# Substitutions in a minibinder for an antibiotic biosynthesis monooxygenase

The starting design is a helical minibinder of 85 residues that lays its first and third helices against a mostly helical face of its target, an antibiotic biosynthesis monooxygenase from unclassified Syntrophaceae. Every structure and binding outcome here comes from prediction rather than experiment.

Target sequence: MIRVMIERHCQPGKEKQLRDLLLELRSVGMRQHGYITGETLREAENPSVFMVISTWITLEAWKVWQTSRQRLVVEEMIDCLLTETREVRVFVEDSEA

Starting design: GRELSAEERENLEEARAFGRMARLVLRILREYLGDDEELEAFFDRVVEDPEEFRRFLRRAGRFLREIDEDPDERREEFRRFLRER

This is the structural model for those sequences.
Amino acid sequence: MIRVMIERHCQPGKEKQLRDLLLELRSVGMRQHGYITGETLREAENPSVFMVISTWITLEAWKVWQTSRQRLVVEEMIDCLLTETREVRVFVEDSEA
Amino acid sequence: GRELSAEERENLEEARAFGRMARLVLRILREYLGDDEELEAFFDRVVEDPEEFRRFLRRAGRFLREIDEDPDERREEFRRFLRER
């Protein structure tokens, strides 16, 4: 299994719009092959910072979703609400051989 | 041969996801443009054409990125785009 962590910095005043787009992105992503779970978090001291953590069966399943037409279209709109480029980090579980 | 049921379900689910995202984008744009008849008419016309809708989304994204800098000018530019059919 793998975990994907995506940090996004929202333009002040557009947090509701970003949250709504992220919920739609998850709604589509959760139907993808290999999706396990996901959560959206806000930084406690800076609630304009969003963190999405998702878990996928394989790196290949994540890459299919990452480059999918549906995701890319929503991501273009999301990027317009950000103050800087989103940060994506992908982790494998230490116990997977 | 007949259509494949699994393929039909995938296509229908993609269309439904597209529709939900489209309505979300329209709701967001209304916050900046209000109940604009040109926006509603344009949206209804392009929402079922994926290539035209993608072009619309790119233009809407630019509008959202730039709206705070010069609201009146950005609104007029976007409305002009909507009138370009």

The middle of the interface is largely nonpolar. Binder M21, L24, V25 and I28 on helix 1 cover a patch that includes target L21, V74 and M77, while binder L57, L64 and R65 on helix 3 lie along target V73, M77, C80 and L81. Around this core, binder E13, E14, R20, E31, R54 and D68 form salt bridges with target R31, R69, E24, K16, E76 and K14, respectively.

## 1. M21F and L24I

What do M21F and L24I do to predicted affinity for the target?

They raise it. Binder M21 touches target E24 and V74; phenylalanine keeps both and also reaches L21 and M77. Binder I24 stays against target L21 and trades D20 for E24. The aromatic ring plausibly fills the nonpolar patch more completely, though this mutant cannot separate the two substitutions. Both are carried forward.

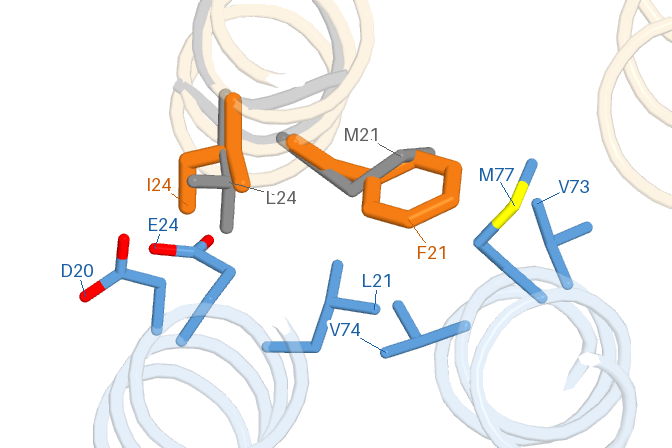
M21F and L24I near target L21, E24, V74 and M77, with old side chains in gray, new ones in orange and target residues in blue. Dashes in these pictures mark polar contacts in a single prediction; the text goes by what most predictions agree on, which may be fewer bonds.

## 2. I28T

Is modelled binding worse or better with I28T?

Much worse than for the best design so far. Binder I28 rests against target Q17 and L21, whereas the mutant cannot be placed reliably. Threonine is smaller and more polar, so it probably covers that leucine poorly.

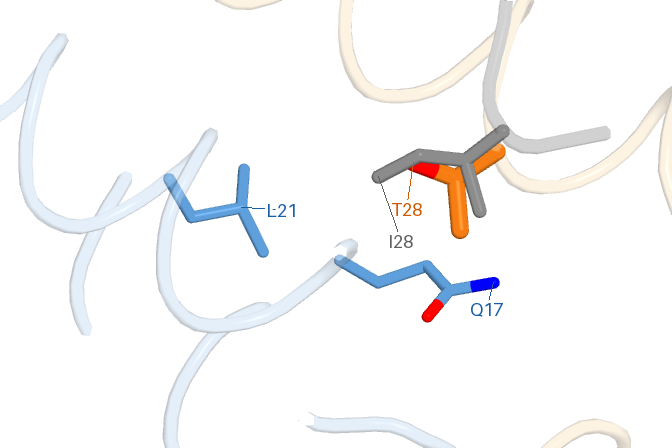
I28T beside target Q17 and L21.

## 3. D68L

After D68L, how well is this binder expected to bind?

Probably far less well than before. Binder D68, on helix 3, forms a salt bridge with target K14, and with leucine no dependable complex emerges. The trouble may be a greasy side chain at a polar edge more than the loss of the bridge itself.

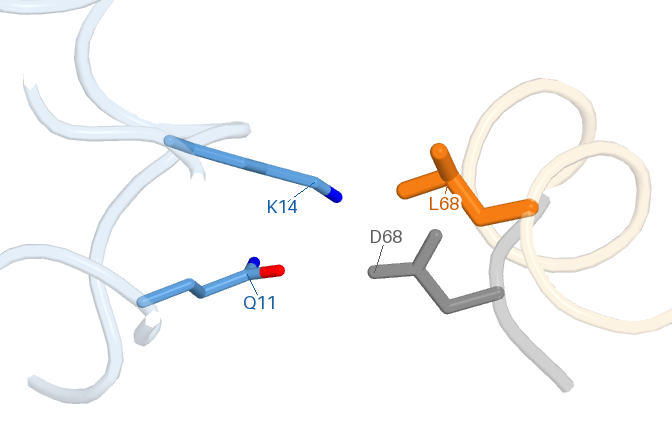
D68L overlaid on the earlier pose, near target Q11 and K14.

## 4. E31L and R65Y

Do E31L and R65Y bring a gain in predicted affinity?

No, they reduce it sharply. Binder E31 pairs with target K16 and hydrogen-bonds to Q17, while binder R65 leans on target C80. A leucine side chain can make neither polar interaction, but the mutant's placement is uncertain and either substitution could be responsible.

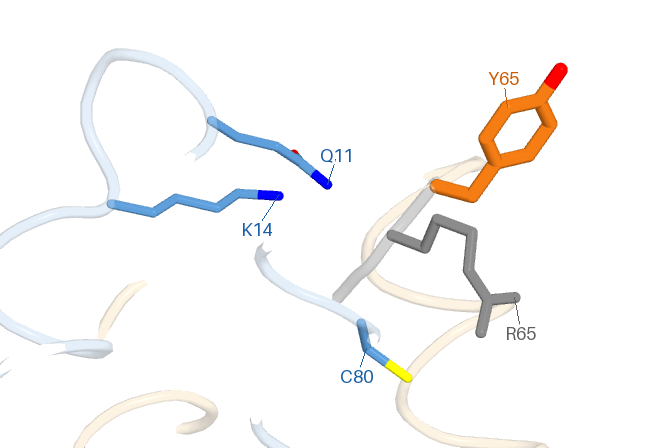
R65Y overlaid on the earlier pose, near target Q11, K14 and C80.

## 5. R20Y and G61I

What happens to computed affinity with R20Y and G61I?

It falls steeply. Binder R20 forms a salt bridge with target E24, despite the like charge of target R31 nearby, and binder G61 only grazes target M77 and C80. The mutant has no convincing bound arrangement. Tyrosine gives up the charge pair and isoleucine may crowd helix 3, so both are suspects.

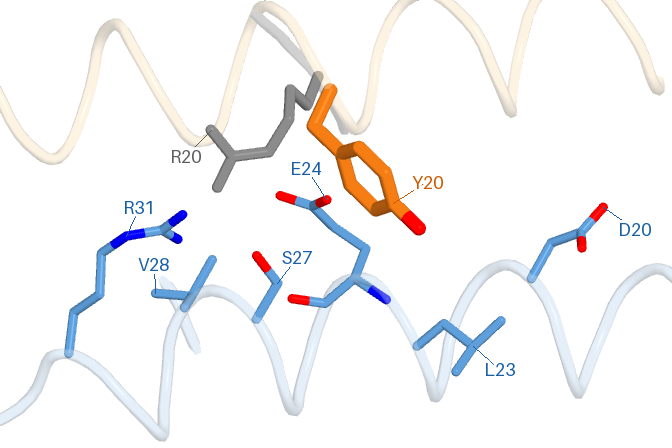
R20Y overlaid on the earlier pose, near target E24, S27 and R31.

## 6. E31D and D68H

Is predicted binding worse or better with E31D and D68H?

Neither; it is about the same, and the pair is not kept. The shorter binder D31 retains the hydrogen bond to target Q17 but loses the bridge to K16. Binder H68 loses the bridge to target K14 and finds no lasting partner. Elsewhere, binder E14 parts from target R69, and binder R20 no longer sits close to target R31. These bridges appear dispensable here, although reduced repulsion could be masking a cost.

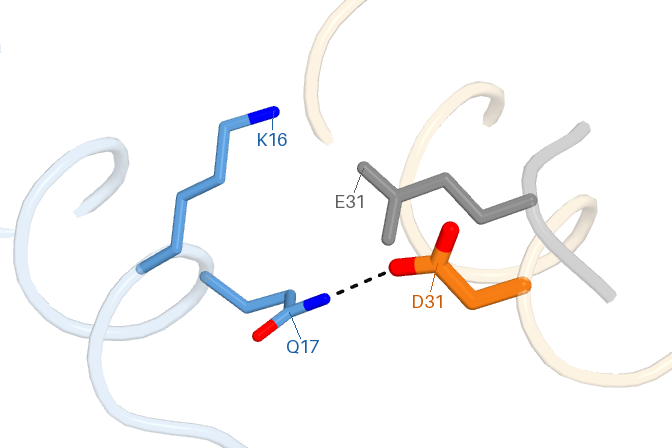
E31D beside target K16 and Q17.

## 7. F21Y and L64W

After F21Y and L64W, how well is the binder predicted to bind?

Probably much less well. Binder F21 nestles among target L21, E24, V74 and M77, and binder L64 touches target L81 while making a backbone hydrogen bond to K14. The mutant's position is unresolved. A buried hydroxyl, an oversized tryptophan or both could explain the loss.

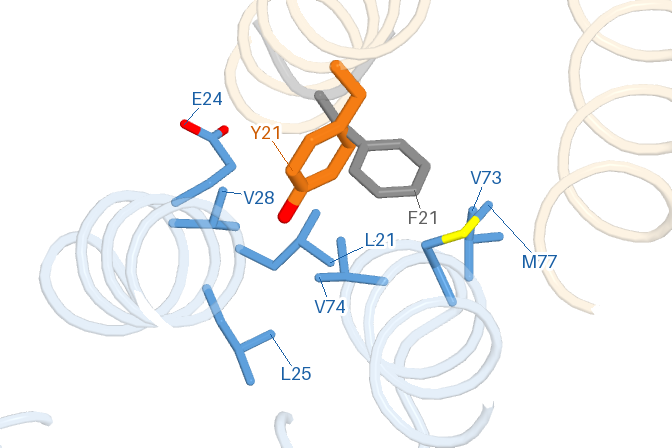
F21Y overlaid on the earlier pose, among target L21, E24, V74 and M77.

## 8. V46T

Is V46T a gain-of-affinity substitution?

Yes, predicted affinity improves, and this mutant becomes the best design so far. Binder position 46 lies on helix 2, where neither valine nor threonine makes sustained contact with the target. The only interface change is the loss of the bridge between binder E14 and target R69, so the contacts do not explain the gain.

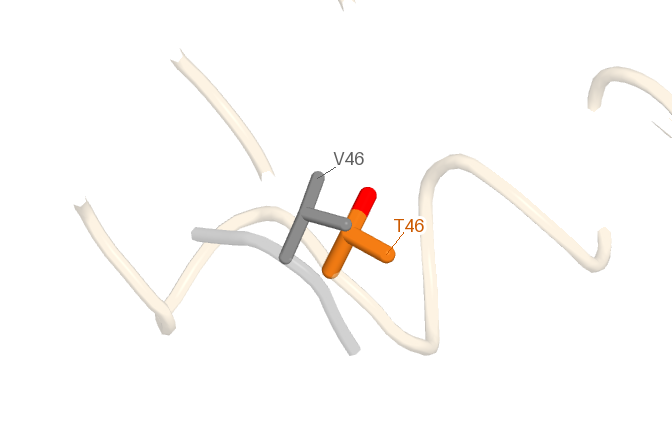
V46T, with no target residue close enough to be drawn.

## 9. E14R and R65V

What do E14R and R65V do to modelled affinity?

They lower it greatly. In the best design so far, binder E14 lies against target Q70 and binder R65 against target C80. The mutant reverses a charge on helix 1 and removes one on helix 3, and it yields no trustworthy complex to show which matters.

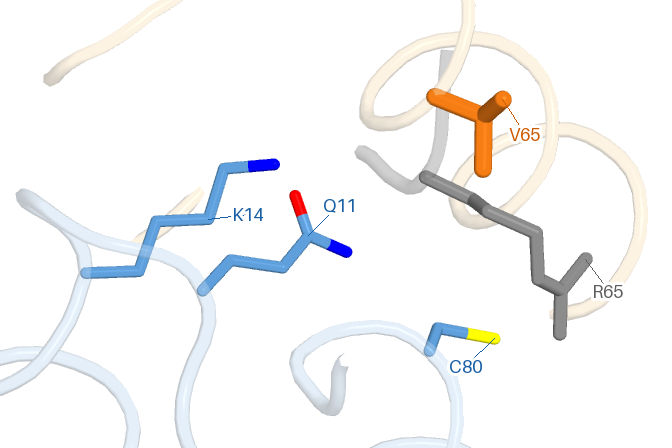
R65V overlaid on the earlier pose, near target Q11, K14 and C80.

## 10. R65E

Is computed binding worse or better with R65E?

Far worse. Arginine at binder position 65 touches target C80, while the glutamate mutant finds no clear seat on the target. This single substitution shows that the position is sensitive, perhaps to the loss of arginine's reach or positive charge. The cysteine contact alone hardly explains so large an effect.

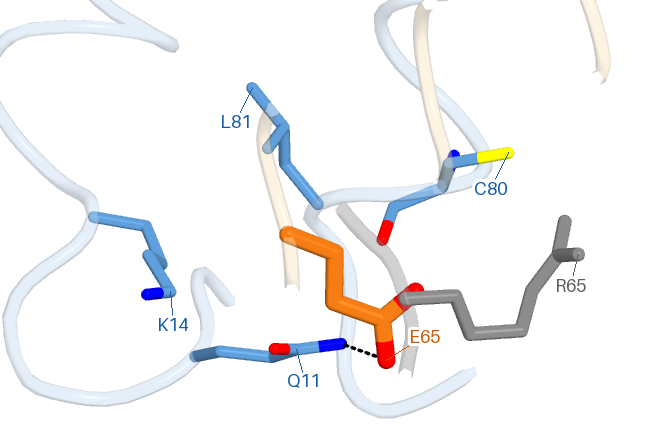
R65E near target Q11, K14, C80 and L81.

## 11. L64F

After L64F, how well is the binder expected to hold its target?

Probably far less well than before. Binder F64 keeps leucine's contact with target L81 and adds M77, but the backbone hydrogen bond to target K14 disappears. The bulkier ring may push helix 3 out of position for that bond, costing more than the added contact returns.

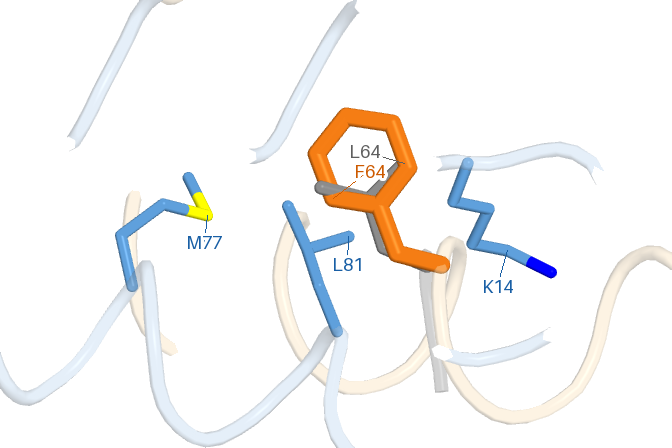
L64F beside target K14, M77 and L81.

## 12. G61D

Does G61D give a gain in affinity?

No, predicted affinity drops heavily. Binder G61 just brushes target M77 and C80, and with aspartate the binding geometry becomes uncertain. Glycine probably lets helix 3 approach a nonpolar surface with little room for a side chain, which would also fit the mutant containing G61I.

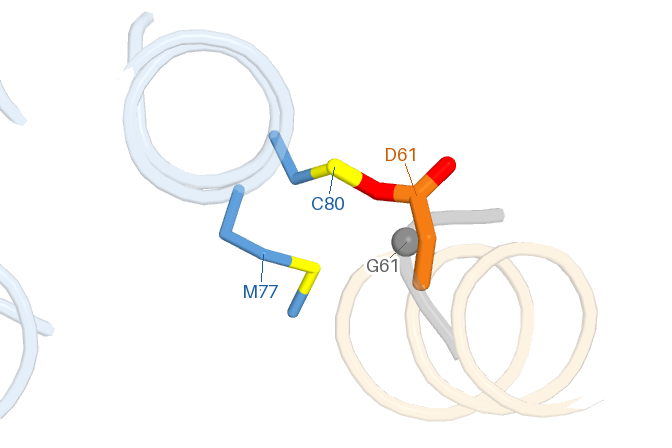
G61D beside target M77 and C80.

## 13. F21I

What does F21I do to predicted affinity?

It lowers it by a wide margin. In the best design so far, binder F21 spans target L21, V73, V74 and M77. Isoleucine keeps V73 and V74 and picks up E24 but lets go of L21 and M77. A new contact between binder A17 and target Q70 does not compensate. The branched side chain seems too short to span the patch.

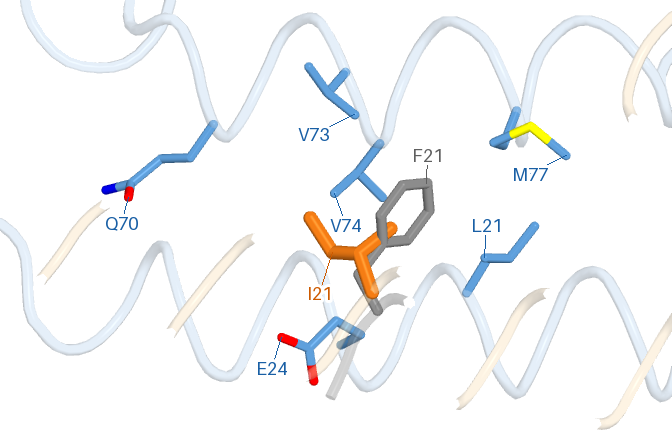
F21I among target L21, E24, Q70, V73, V74 and M77.

## 14. F21I and R27W

Is modelled binding worse or better with F21I and R27W together?

Much worse. The mutant gives up the ring at binder position 21 and the salt bridge from binder R27 to target D20, and it cannot be positioned with confidence. Removing a positive charge near target K16 brings no rescue. Because F21I is already damaging alone, the effect of tryptophan remains unclear.

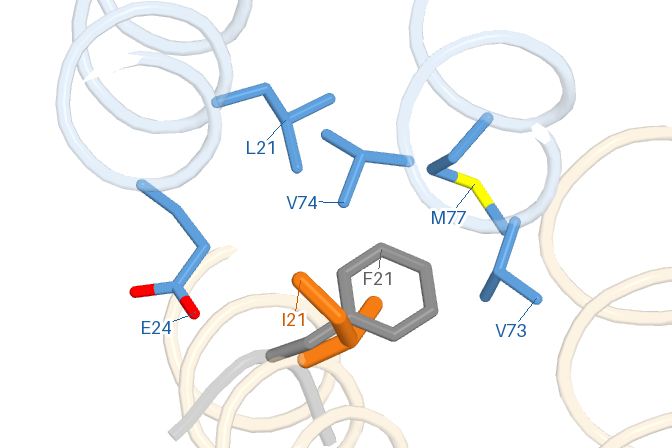
F21I among target L21, E24, V73, V74 and M77.

## 15. R65D

After R65D, how well is this design predicted to bind?

Probably much less well. The long binder arginine that lies against target C80 becomes a short acid, and no reliable bound structure results. The agreement with R65E suggests that negative charge suits this position poorly, though lost reach could also contribute.

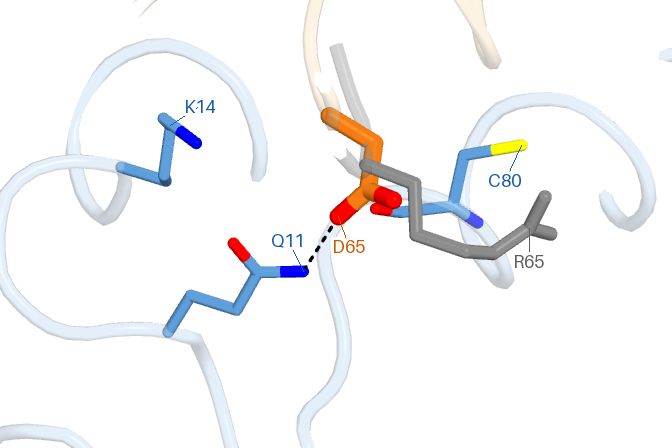
R65D near target Q11, K14 and C80.

## 16. A6E and F21M

Are A6E and F21M a gain-of-affinity pair?

No, computed affinity is greatly reduced. Binder position 6 has no steady target partner before or after. Binder M21 holds target V73 and V74 but loses L21 and M77; meanwhile binder E14 regains its bridge to target R69, and binder F18 meets target V73. The resemblance to F21I points to the missing ring, although A6E is not tested alone.

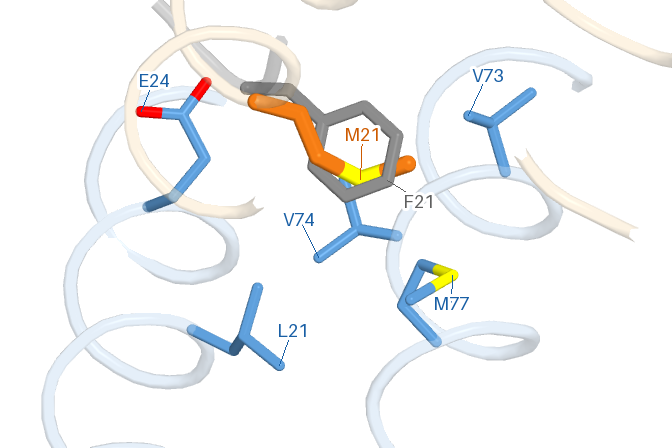
F21M among target L21, E24, V73, V74 and M77.

## 17. E14R

What does E14R alone do to predicted affinity?

It raises it, and the substitution is kept. Binder R14 rests on target Q70 just as glutamate does, while binder R20 is no longer close to the like charge of target R31. Eased repulsion may help, but the contact at position 14 offers no explanation. The result also implicates R65V in the loss seen with mutant 9.

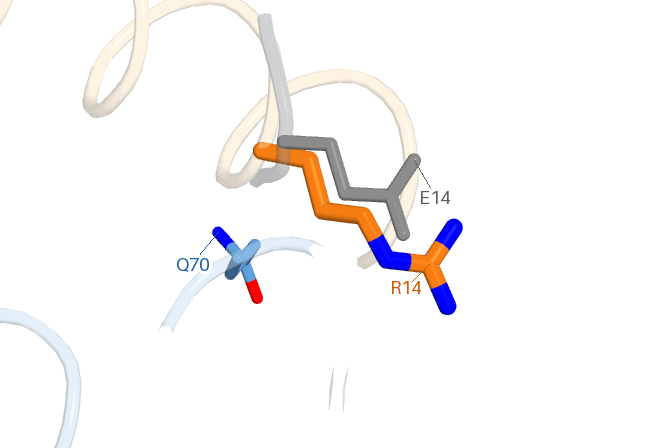
E14R beside target Q70.

## 18. E31Q

Is predicted binding worse or better with E31Q?

Far worse. Binder E31 forms a salt bridge with target K16 and both touches and hydrogen-bonds to Q17, whereas glutamine merely skims target D20. The binder shifts: its F21 meets target Q70, its R27 and I28 engage target E24, and its E13 leaves target R31. Since aspartate is tolerated in mutant 6, negative charge here probably helps hold helix 1 in register.

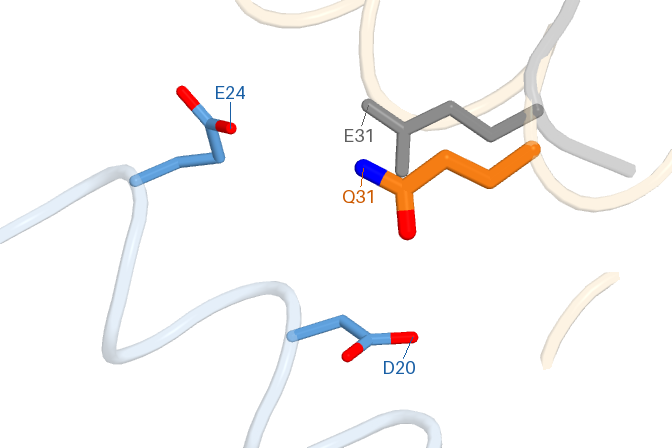
E31Q near target D20 and E24, with the old binder laid onto the new pose.

## The overall best design

Mutant 17 is the best overall, carrying E14R, M21F, L24I and V46T. It is predicted to bind far better than the starting design, with a confidently modelled interface.

Final design: GRELSAEERENLERARAFGRFARIVLRILREYLGDDEELEAFFDRTVEDPEEFRRFLRRAGRFLREIDEDPDERREEFRRFLRER

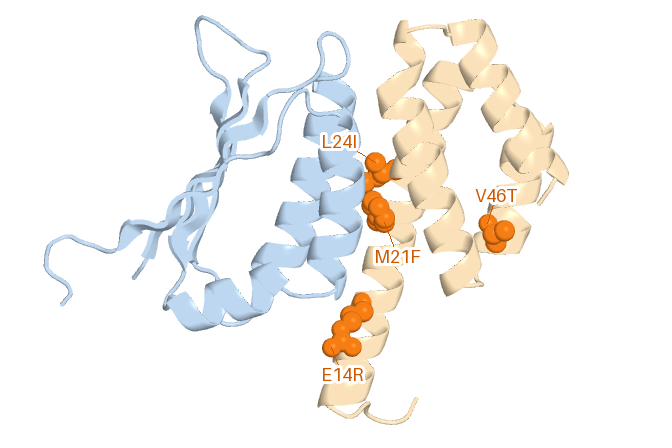
The whole final complex, with the target in pale blue, the binder in pale orange and side chains that differ from the start as orange spheres.

## What does this target want from a binder?

The predictions favor close nonpolar coverage of target L21, V73, V74 and M77. Phenylalanine at binder position 21 spans this patch, supported by binder I24, V25, I28 and L57. On helix 3, they favor glycine at 61, leucine at 64 against target L81, and arginine at 65 against target C80.

At the rim, the predictions favor an acid at binder position 31, facing target K16 and Q17, and arginine over glutamate at 14. Binder E13, R20 and R27 complement target R31, E24 and D20, though none is tested alone. Binder position 68 appears to need polarity more than a salt bridge. Away from the interface, threonine is preferred to valine at 46 for unclear reasons.

The binder changes to avoid, according to the predictions, are a smaller side chain at 21, a small polar one at 28, a neutral one at 31, added bulk or charge at 61, an aromatic ring at 64, replacement of the arginine at 65, and a greasy residue at 68.